# Mutations in a minibinder against KlcA

The target was the antirestriction protein KlcA from Escherichia coli.

Target sequence: MNTQDQPVTASLVAEAQRLDFLPTYFGPRLMMRGEALVYAWLRRLCERYNGAYWHYYTLSDGGFYLAPDLAERLEIEVDGNGFRGELSADAAGIVATLFALGQLAAEIAGTDAADALIDRYHFLRGFAAGHPEAAAIYRAID

Starting binder sequence: GEEEEKELEEFLIEAINYMKRFAPFPESMSAEKRFEIILKNFKKLFPDLDVEEELKKAFEKVR

The two are predicted to dock like this:
């Protein structure tokens, strides 16, 4: 079924609201683990990544993602599926967030919290379909 | 037990450091005011935990 009637939009989280972002989407008990997984995934995927300030984004359908505040394109390598390509920092953040959500949901499988993370994963994956770099994002997370 | 107290302390230190990252304090702000803000934010994030004394001890270790 085509769901294009209500396009999903991303909104940058303002500085004043950043404290509440991670507890809202990962839950207070998992927020530090969830954030750490996002950063670890980007470091695993991008050899040259050496830290950055990260933007937080909310999606109008209830999804979310994090992305590093970097101007350069990032070389992404995914060992499991052989993907190698350059992505914008925004797209790389989406990929890292998707991997982190998948990993965290698997770690706590069978809980209500895992079901919530699975929902967040699917919202973000759906948002990625409209992204200018959608083809590369989908190949990276395949 | 001692193991459980150590695990709680480590969690509280991590939570304090998380909150300091998003609510940095002016150099002029007293330790008492800094703890007041940390406690307020902690109660917002973890409303079911009644650990004010433990949080104060953890704060003293990372002030």
């Amino acid at each position: 079924m085509n769901t294009q009637d209500q396009p999903v939009t991303a909104s940058l989280v303002a500085e004043a609201q950043r404290l509440d972002f991670l507890p809202t989407y990962f839950g207070p008990r998992l927020m530090m683990r969830g954030e750490a997984l996002v950063y670890a995934w980007l470091r695993r995927l991008c050899e040259r990544y050496n830290g950055a300030y990260w933007h937080y984004y909310t999606l109008s359908d209830g999804g979310f993602y994090l992305a590093p505040d970097l101007a350069e394109r990032l070389e992404i390598e995914v060992d499991g599926n052989g993907f190698r390509g350059e992505l914008s920092a925004d797209a790389a953040g989406i990929v890292a967030t998707l991997f982190a959500l998948g990993q965290l949901a698997a770690e706590i499988a069978g809980t209500d919290a895992a079901d919530a993370l699975i929902d967040r994963y699917h919202f973000l994956r759906g948002f990625a379909a409209g992204h200018p770099e959608a083809a590369a994002i989908y190949r990276a997370i395949d | 037990g001692e193991e459980e107290e150590k695990e709680l302390e480590e969690f509280l230190i991590e939570a304090i450091n998380y909150m300091k990252r998003f609510a940095p304090f002016p150099e002029s702000m007293s330790a008492e005011k800094r703890f007041e803000i940390i406690l307020k934010n902690f109660k917002k994030l973890f409303p079911d935990l009644d650990v004010e004394e433990e949080l104060k001890k953890a704060f003293e270790k990372v002030r």

All structures and binding outcomes described here were computed, and none was measured.

Candidate 1. With valine in place of Tyr18, in its first helix, the binder was predicted to engage the target less strongly than the starting design, which served as the baseline. Neither design could be placed reliably on the target, so contacts could not explain the cost of losing the aromatic ring.

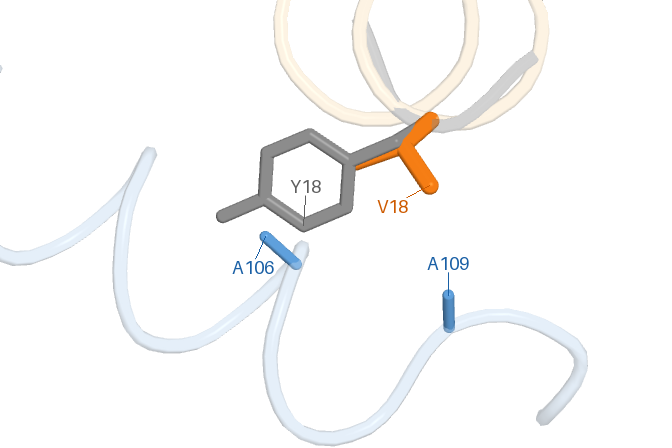
Valine (orange) in place of binder Tyr18 (gray), with the old binder laid onto the new pose and target Ala106 and Ala109 in blue. In every panel, a dashed line is a polar contact in that particular model; a bond that most other predictions lack is treated as absent in the text.

Candidate 2. With arginine in place of Phe22 in the binder's first helix and leucine in place of Asn41 in its second, predicted affinity stood below the baseline's. The binding geometry remained uncertain, and this comparison could not separate the two mutations.

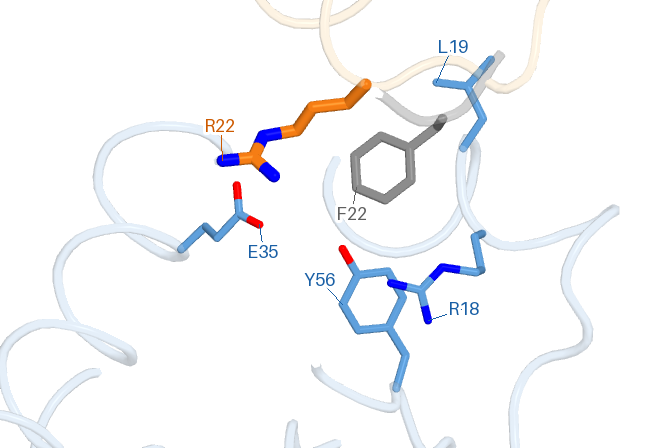
Arginine in place of binder Phe22, with target Arg18, Leu19, Glu35 and Tyr56.

Candidate 3. Phenylalanine in place of Leu45, in the binder's second helix, gave a complex predicted to be far tighter than the baseline's. The binder now took a well-defined position, with the new ring resting against target Leu19, Pro23 and Pro28. A broad aromatic side chain probably covered this nonpolar patch better than leucine could. This candidate became the baseline.

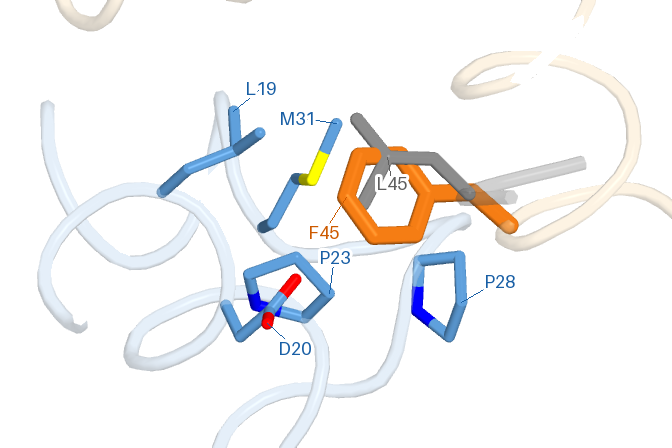
Phenylalanine in place of binder Leu45, with target Leu19, Asp20, Pro23, Pro28 and Met31.

Candidate 4. Phenylalanines in place of Glu14 and Arg21, both in the binder's first helix, had a strongly detrimental effect on computed affinity. Glu14 had lain against target Met32, and Arg21 had formed a salt bridge with target Glu35, whereas the variant had no dependable placement. Losing the charge pair was a plausible cause, although neither mutation was tested alone.

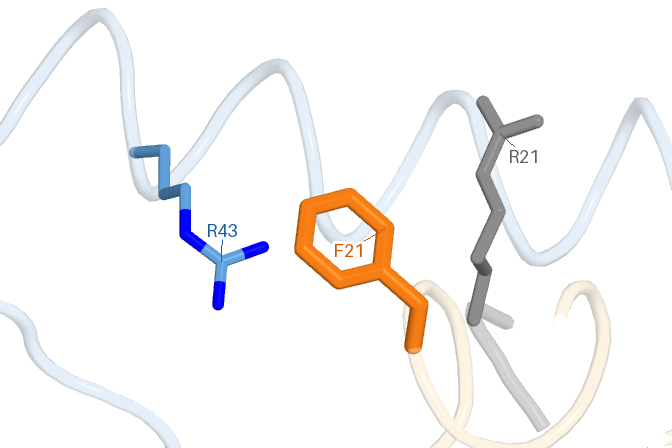
Phenylalanine in place of binder Arg21, with target Arg43 and the old binder laid onto the new pose.

Candidate 5. When leucine alone was introduced in place of binder Asn41, predicted binding weakened. Asparagine had only grazed target Leu19, while leucine settled against it. That added nonpolar contact did not explain the decline, and it showed that more contact need not make a better design.

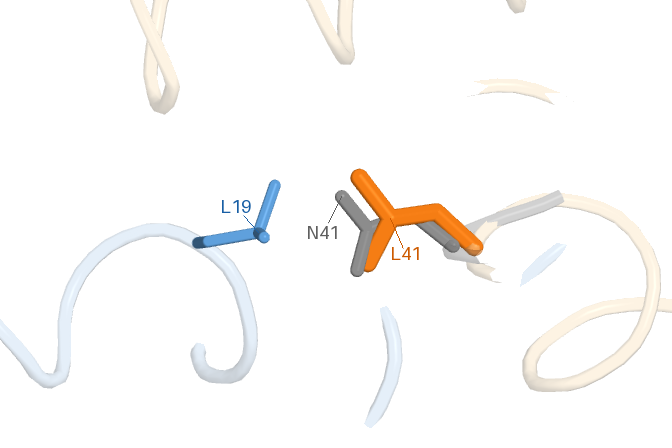
Leucine in place of binder Asn41, with target Leu19.

Candidate 6. With only arginine in place of Phe22, the binder was predicted to engage the target less strongly than the baseline did. Phenylalanine had nestled against target Arg18, Leu19 and Tyr56. Arginine kept the Leu19 contact, formed a salt bridge with target Glu35 and hydrogen-bonded to Tyr56, while binder Phe45 and Phe46 reached target Met31. However, binder Tyr18 lost its hydrogen bond to the target Leu19 backbone and its packing against target Leu19 and Pro23. The gains apparently did not repay the disruption around both aromatic positions.

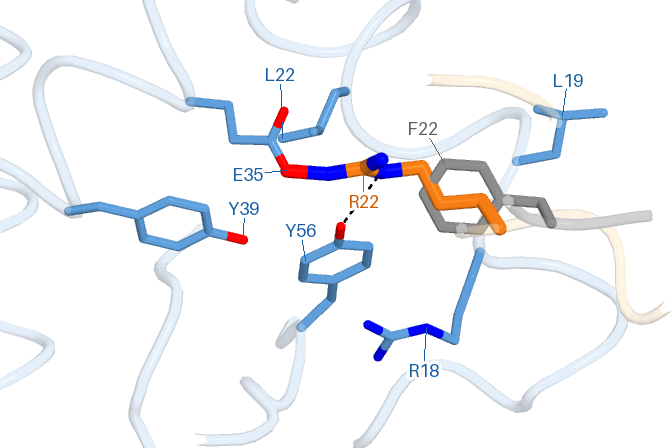
Arginine in place of binder Phe22, with target Arg18, Leu19, Leu22, Glu35, Tyr39 and Tyr56.

Candidate 7. With tryptophan in place of binder Phe22, modelled affinity fell below the baseline's. The larger ring met the same target residues. Binder Tyr18 gained a hydrogen bond to the target Arg18 backbone but lost contact with target Met32, and binder Asp48 paired with target Arg29. The extra bulk may have shifted the neighboring fit unfavorably.

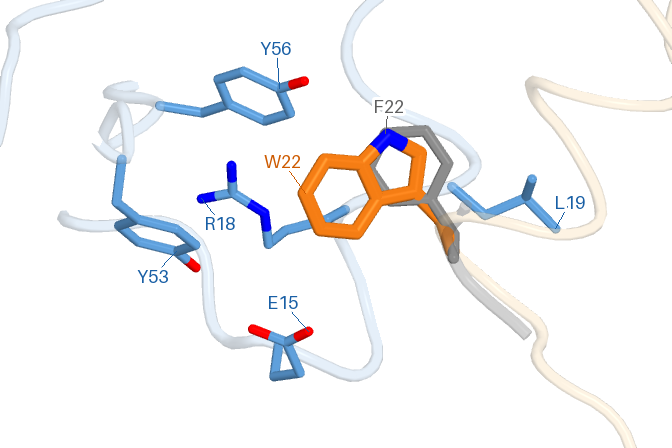
Tryptophan in place of binder Phe22, with target Glu15, Arg18, Leu19, Tyr53 and Tyr56.

Candidate 8. Alanine in place of binder Phe22 gave a complex predicted to be far less tight than the baseline's. The ring's packing gave way to a backbone hydrogen bond with target Arg18. Binder Tyr18 also lost its hold on target Leu19, and binder Glu14 left target Met32. New contacts arose elsewhere, including binder Pro24 against target Tyr53, suggesting that the interface had rearranged because a methyl group could not fill the ring's space.

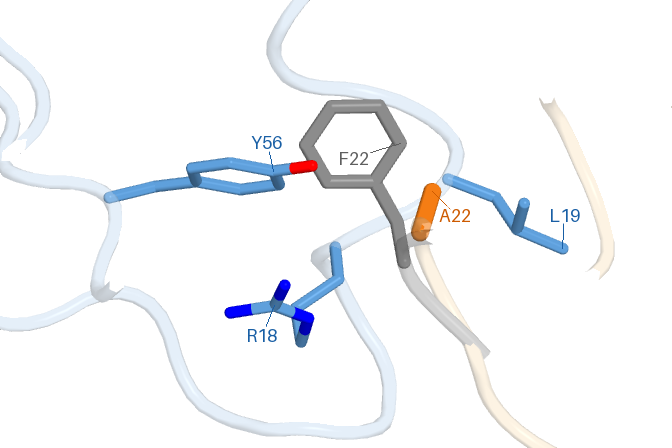
Alanine in place of binder Phe22, with target Arg18, Leu19 and Tyr56 and the old binder laid onto the new pose.

Candidate 9. Tyrosine in place of binder Phe22 was strongly detrimental to predicted affinity. It retained the ring's contacts and added hydrogen bonds to target Glu35 and Tyr56, but binder Tyr18 parted from target Met32, and binder Phe46 from target Arg29. Burying a hydroxyl means stripping away its water, a cost that new hydrogen bonds may not recover. Even so, the contacts did not readily explain so large a drop.

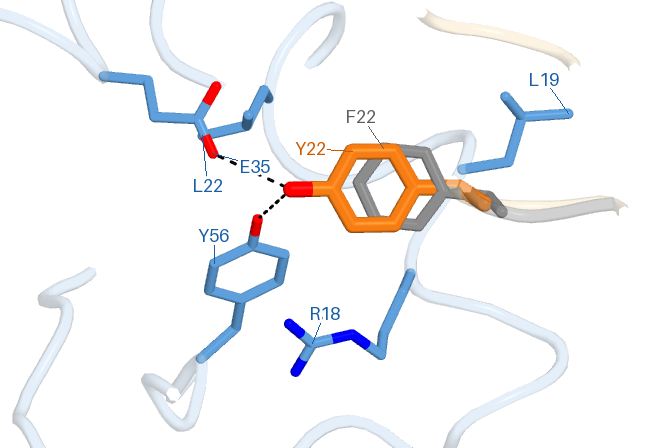
Tyrosine in place of binder Phe22, with target Arg18, Leu19, Leu22, Glu35 and Tyr56.

Candidate 10. When the binder received isoleucine in place of Met19 in its first helix and glutamate in place of Asp48 in a loop, predicted binding improved. Isoleucine, like methionine, only brushed target Leu19. Glutamate formed a salt bridge with target Arg29 where aspartate had made no lasting contact, and binder Phe46 gained contact with target Met31. Glutamate's longer reach offered a reasonable explanation, but the mutations were not separated. Both were carried into the new baseline.

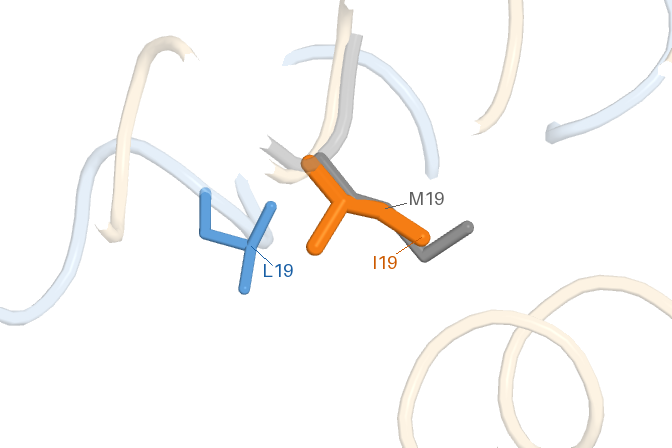
Isoleucine in place of binder Met19, with target Leu19.

Candidate 11. With lysine in place of Arg63, at its C-terminus, the binder was predicted to engage the target about as strongly as the baseline did. Neither side chain made a persistent contact with the target, consistent with a neutral exchange of positive residues. Binder Arg21 lost a hydrogen bond to target Tyr56, and binder Phe46 left target Met31, without evident cost. The baseline kept its arginine.

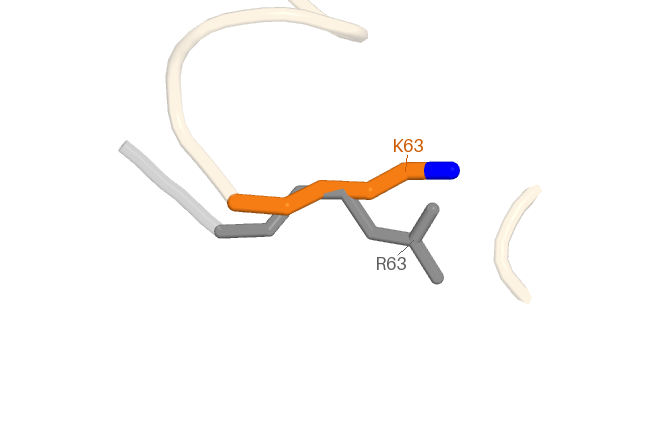
Lysine in place of binder Arg63, with no target residue near enough to be drawn.

Candidate 12. With histidine in place of binder Asn41 and aspartate in place of binder Glu48, computed affinity stood below the baseline's. Histidine made fuller contact with target Leu19, while the shorter acid lost the salt bridge to target Arg29. Binder Leu49 came against that arginine, and binder Phe46 left target Met31. The result fitted a useful role for the salt bridge, though either mutation could have been responsible.

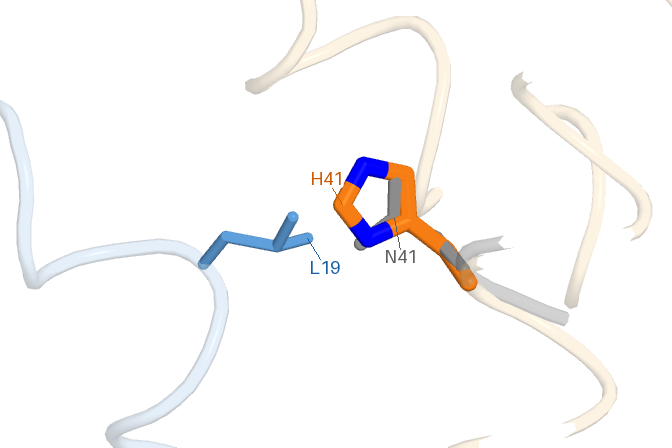
Histidine in place of binder Asn41, with target Leu19.

Candidate 13. Histidine in place of binder Phe22 gave a complex modelled as less tight than the baseline's. It stayed against target Leu19 and Tyr56 and hydrogen-bonded to target Glu35 and Tyr56, but no longer leaned on target Arg18. Despite some gains elsewhere, binder Tyr18 and Phe45 lost contact with target Pro23 and Pro28, respectively. Together, the substitutions at position 22 suggested that a nonpolar ring of phenylalanine's size mattered more than added polar bonds.

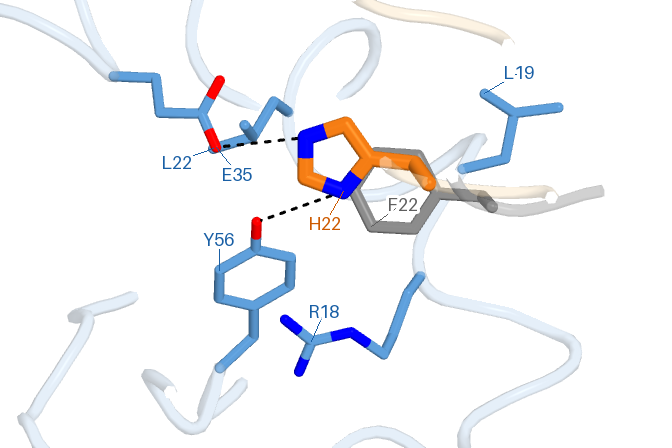
Histidine in place of binder Phe22, with target Arg18, Leu19, Leu22, Glu35 and Tyr56.

Candidate 14. Valine in place of binder Glu48 had a severely detrimental effect on expected affinity. Short and uncharged, valine could not replace the salt bridge to target Arg29, and the binder no longer had a reliable placement. The designs with aspartate here and Phe45 had kept theirs, so negative charge or polarity in this loop may have helped even without a steady bridge.

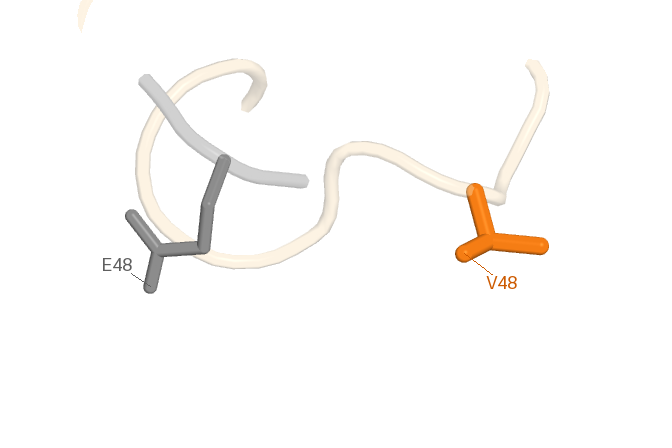
Valine in place of binder Glu48, with the old binder laid onto the new pose and no target residue near enough to be drawn.

Candidate 15. When tryptophan was introduced in place of binder Glu14, predicted binding weakened. It preserved the contact with target Met32 and extended to target Met31, but binder Phe45 lost target Pro28 and binder Phe46 lost target Arg29. The bulky ring may have gained local contact at the expense of the fit farther along the interface.

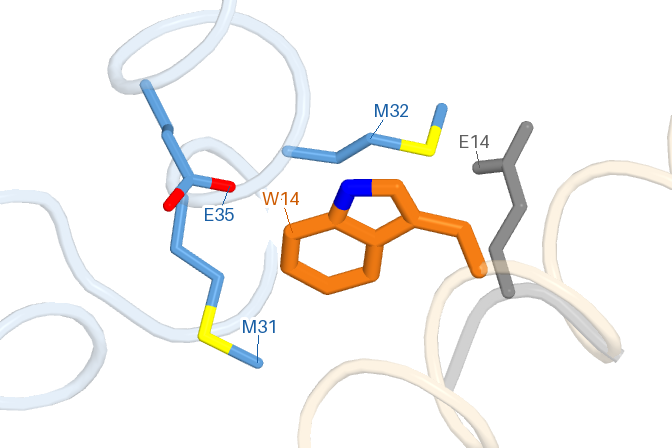
Tryptophan in place of binder Glu14, with target Met31, Met32 and Glu35.

Candidate 16. With asparagine in place of Lys44, in its second helix, the binder was predicted to engage the target less strongly than the baseline did. Lysine had formed a salt bridge with target Asp20, which the shorter, neutral asparagine scarcely reached. Binder Phe46 also left target Met31, but the missing charge pair was the likelier cause.

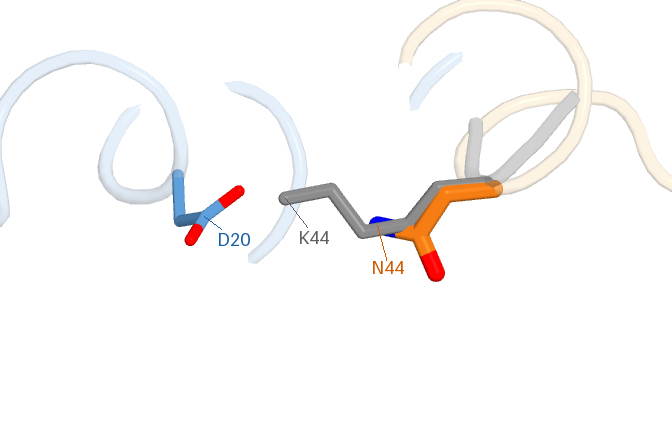
Asparagine in place of binder Lys44, with target Asp20.

Candidate 17. With valine in place of Ala23, in the loop after the binder's first helix, predicted affinity rose above the baseline's. Alanine had made no consistent contact, whereas valine lightly touched target Leu19. The hydrogen bond from binder Arg21 to target Tyr56 disappeared, as did the contact between binder Phe46 and target Met31. A little more nonpolar cover may have helped, though the contacts offered only a weak explanation. The mutation was kept.

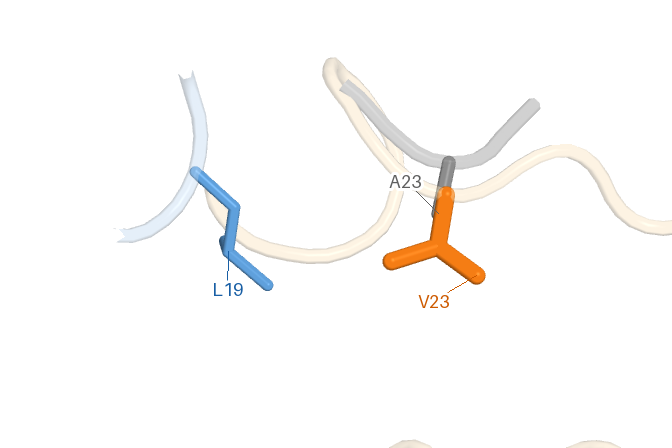
Valine in place of binder Ala23, with target Leu19.

The best design overall was candidate 17, which was predicted to bind far better than the start and had a confidently modelled interface. It carried isoleucine in place of Met19, valine in place of Ala23, phenylalanine in place of Leu45 and glutamate in place of Asp48.

Final binder sequence: GEEEEKELEEFLIEAINYIKRFVPFPESMSAEKRFEIILKNFKKFFPELDVEEELKKAFEKVR

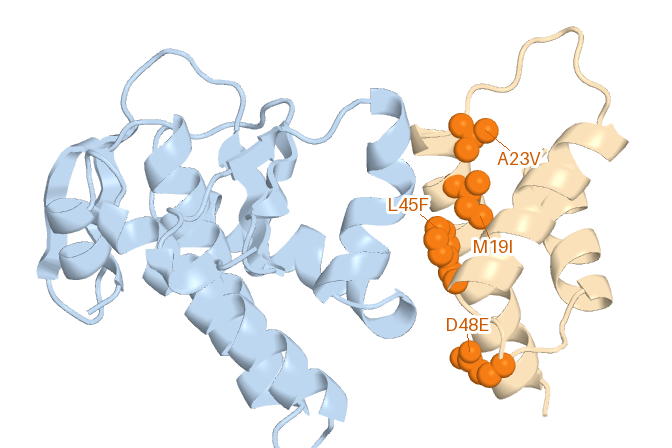
The whole final complex, with the target in pale blue, the binder in pale orange and the side chains that differ from the start as orange spheres.

Against this target, the predictions favored a core of aromatic binder residues around target Leu19. Binder Tyr18 hydrogen-bonded to that residue's backbone and lay against target Leu19, Leu22, Pro23, Met31 and Met32. Phenylalanine at binder position 22, against target Arg18, Leu19 and Tyr56, outperformed every replacement tried. Binder position 45 favored phenylalanine over leucine for the patch at target Leu19, Pro23 and Pro28, and binder Phe46 extended the contact across target Pro28 and Arg29.

Around this core, the predictions favored long side chains of complementary charge: binder Arg21 for target Glu35, binder Lys44 for target Asp20 and binder Glu48 for target Arg29. They also preferred valine to alanine at binder position 23. They disfavored shortening or neutralizing those charged residues, putting a bulky aromatic at binder position 14, replacing binder Asn41 with leucine, and making binder position 22 smaller, larger or more polar, even when the change added contacts.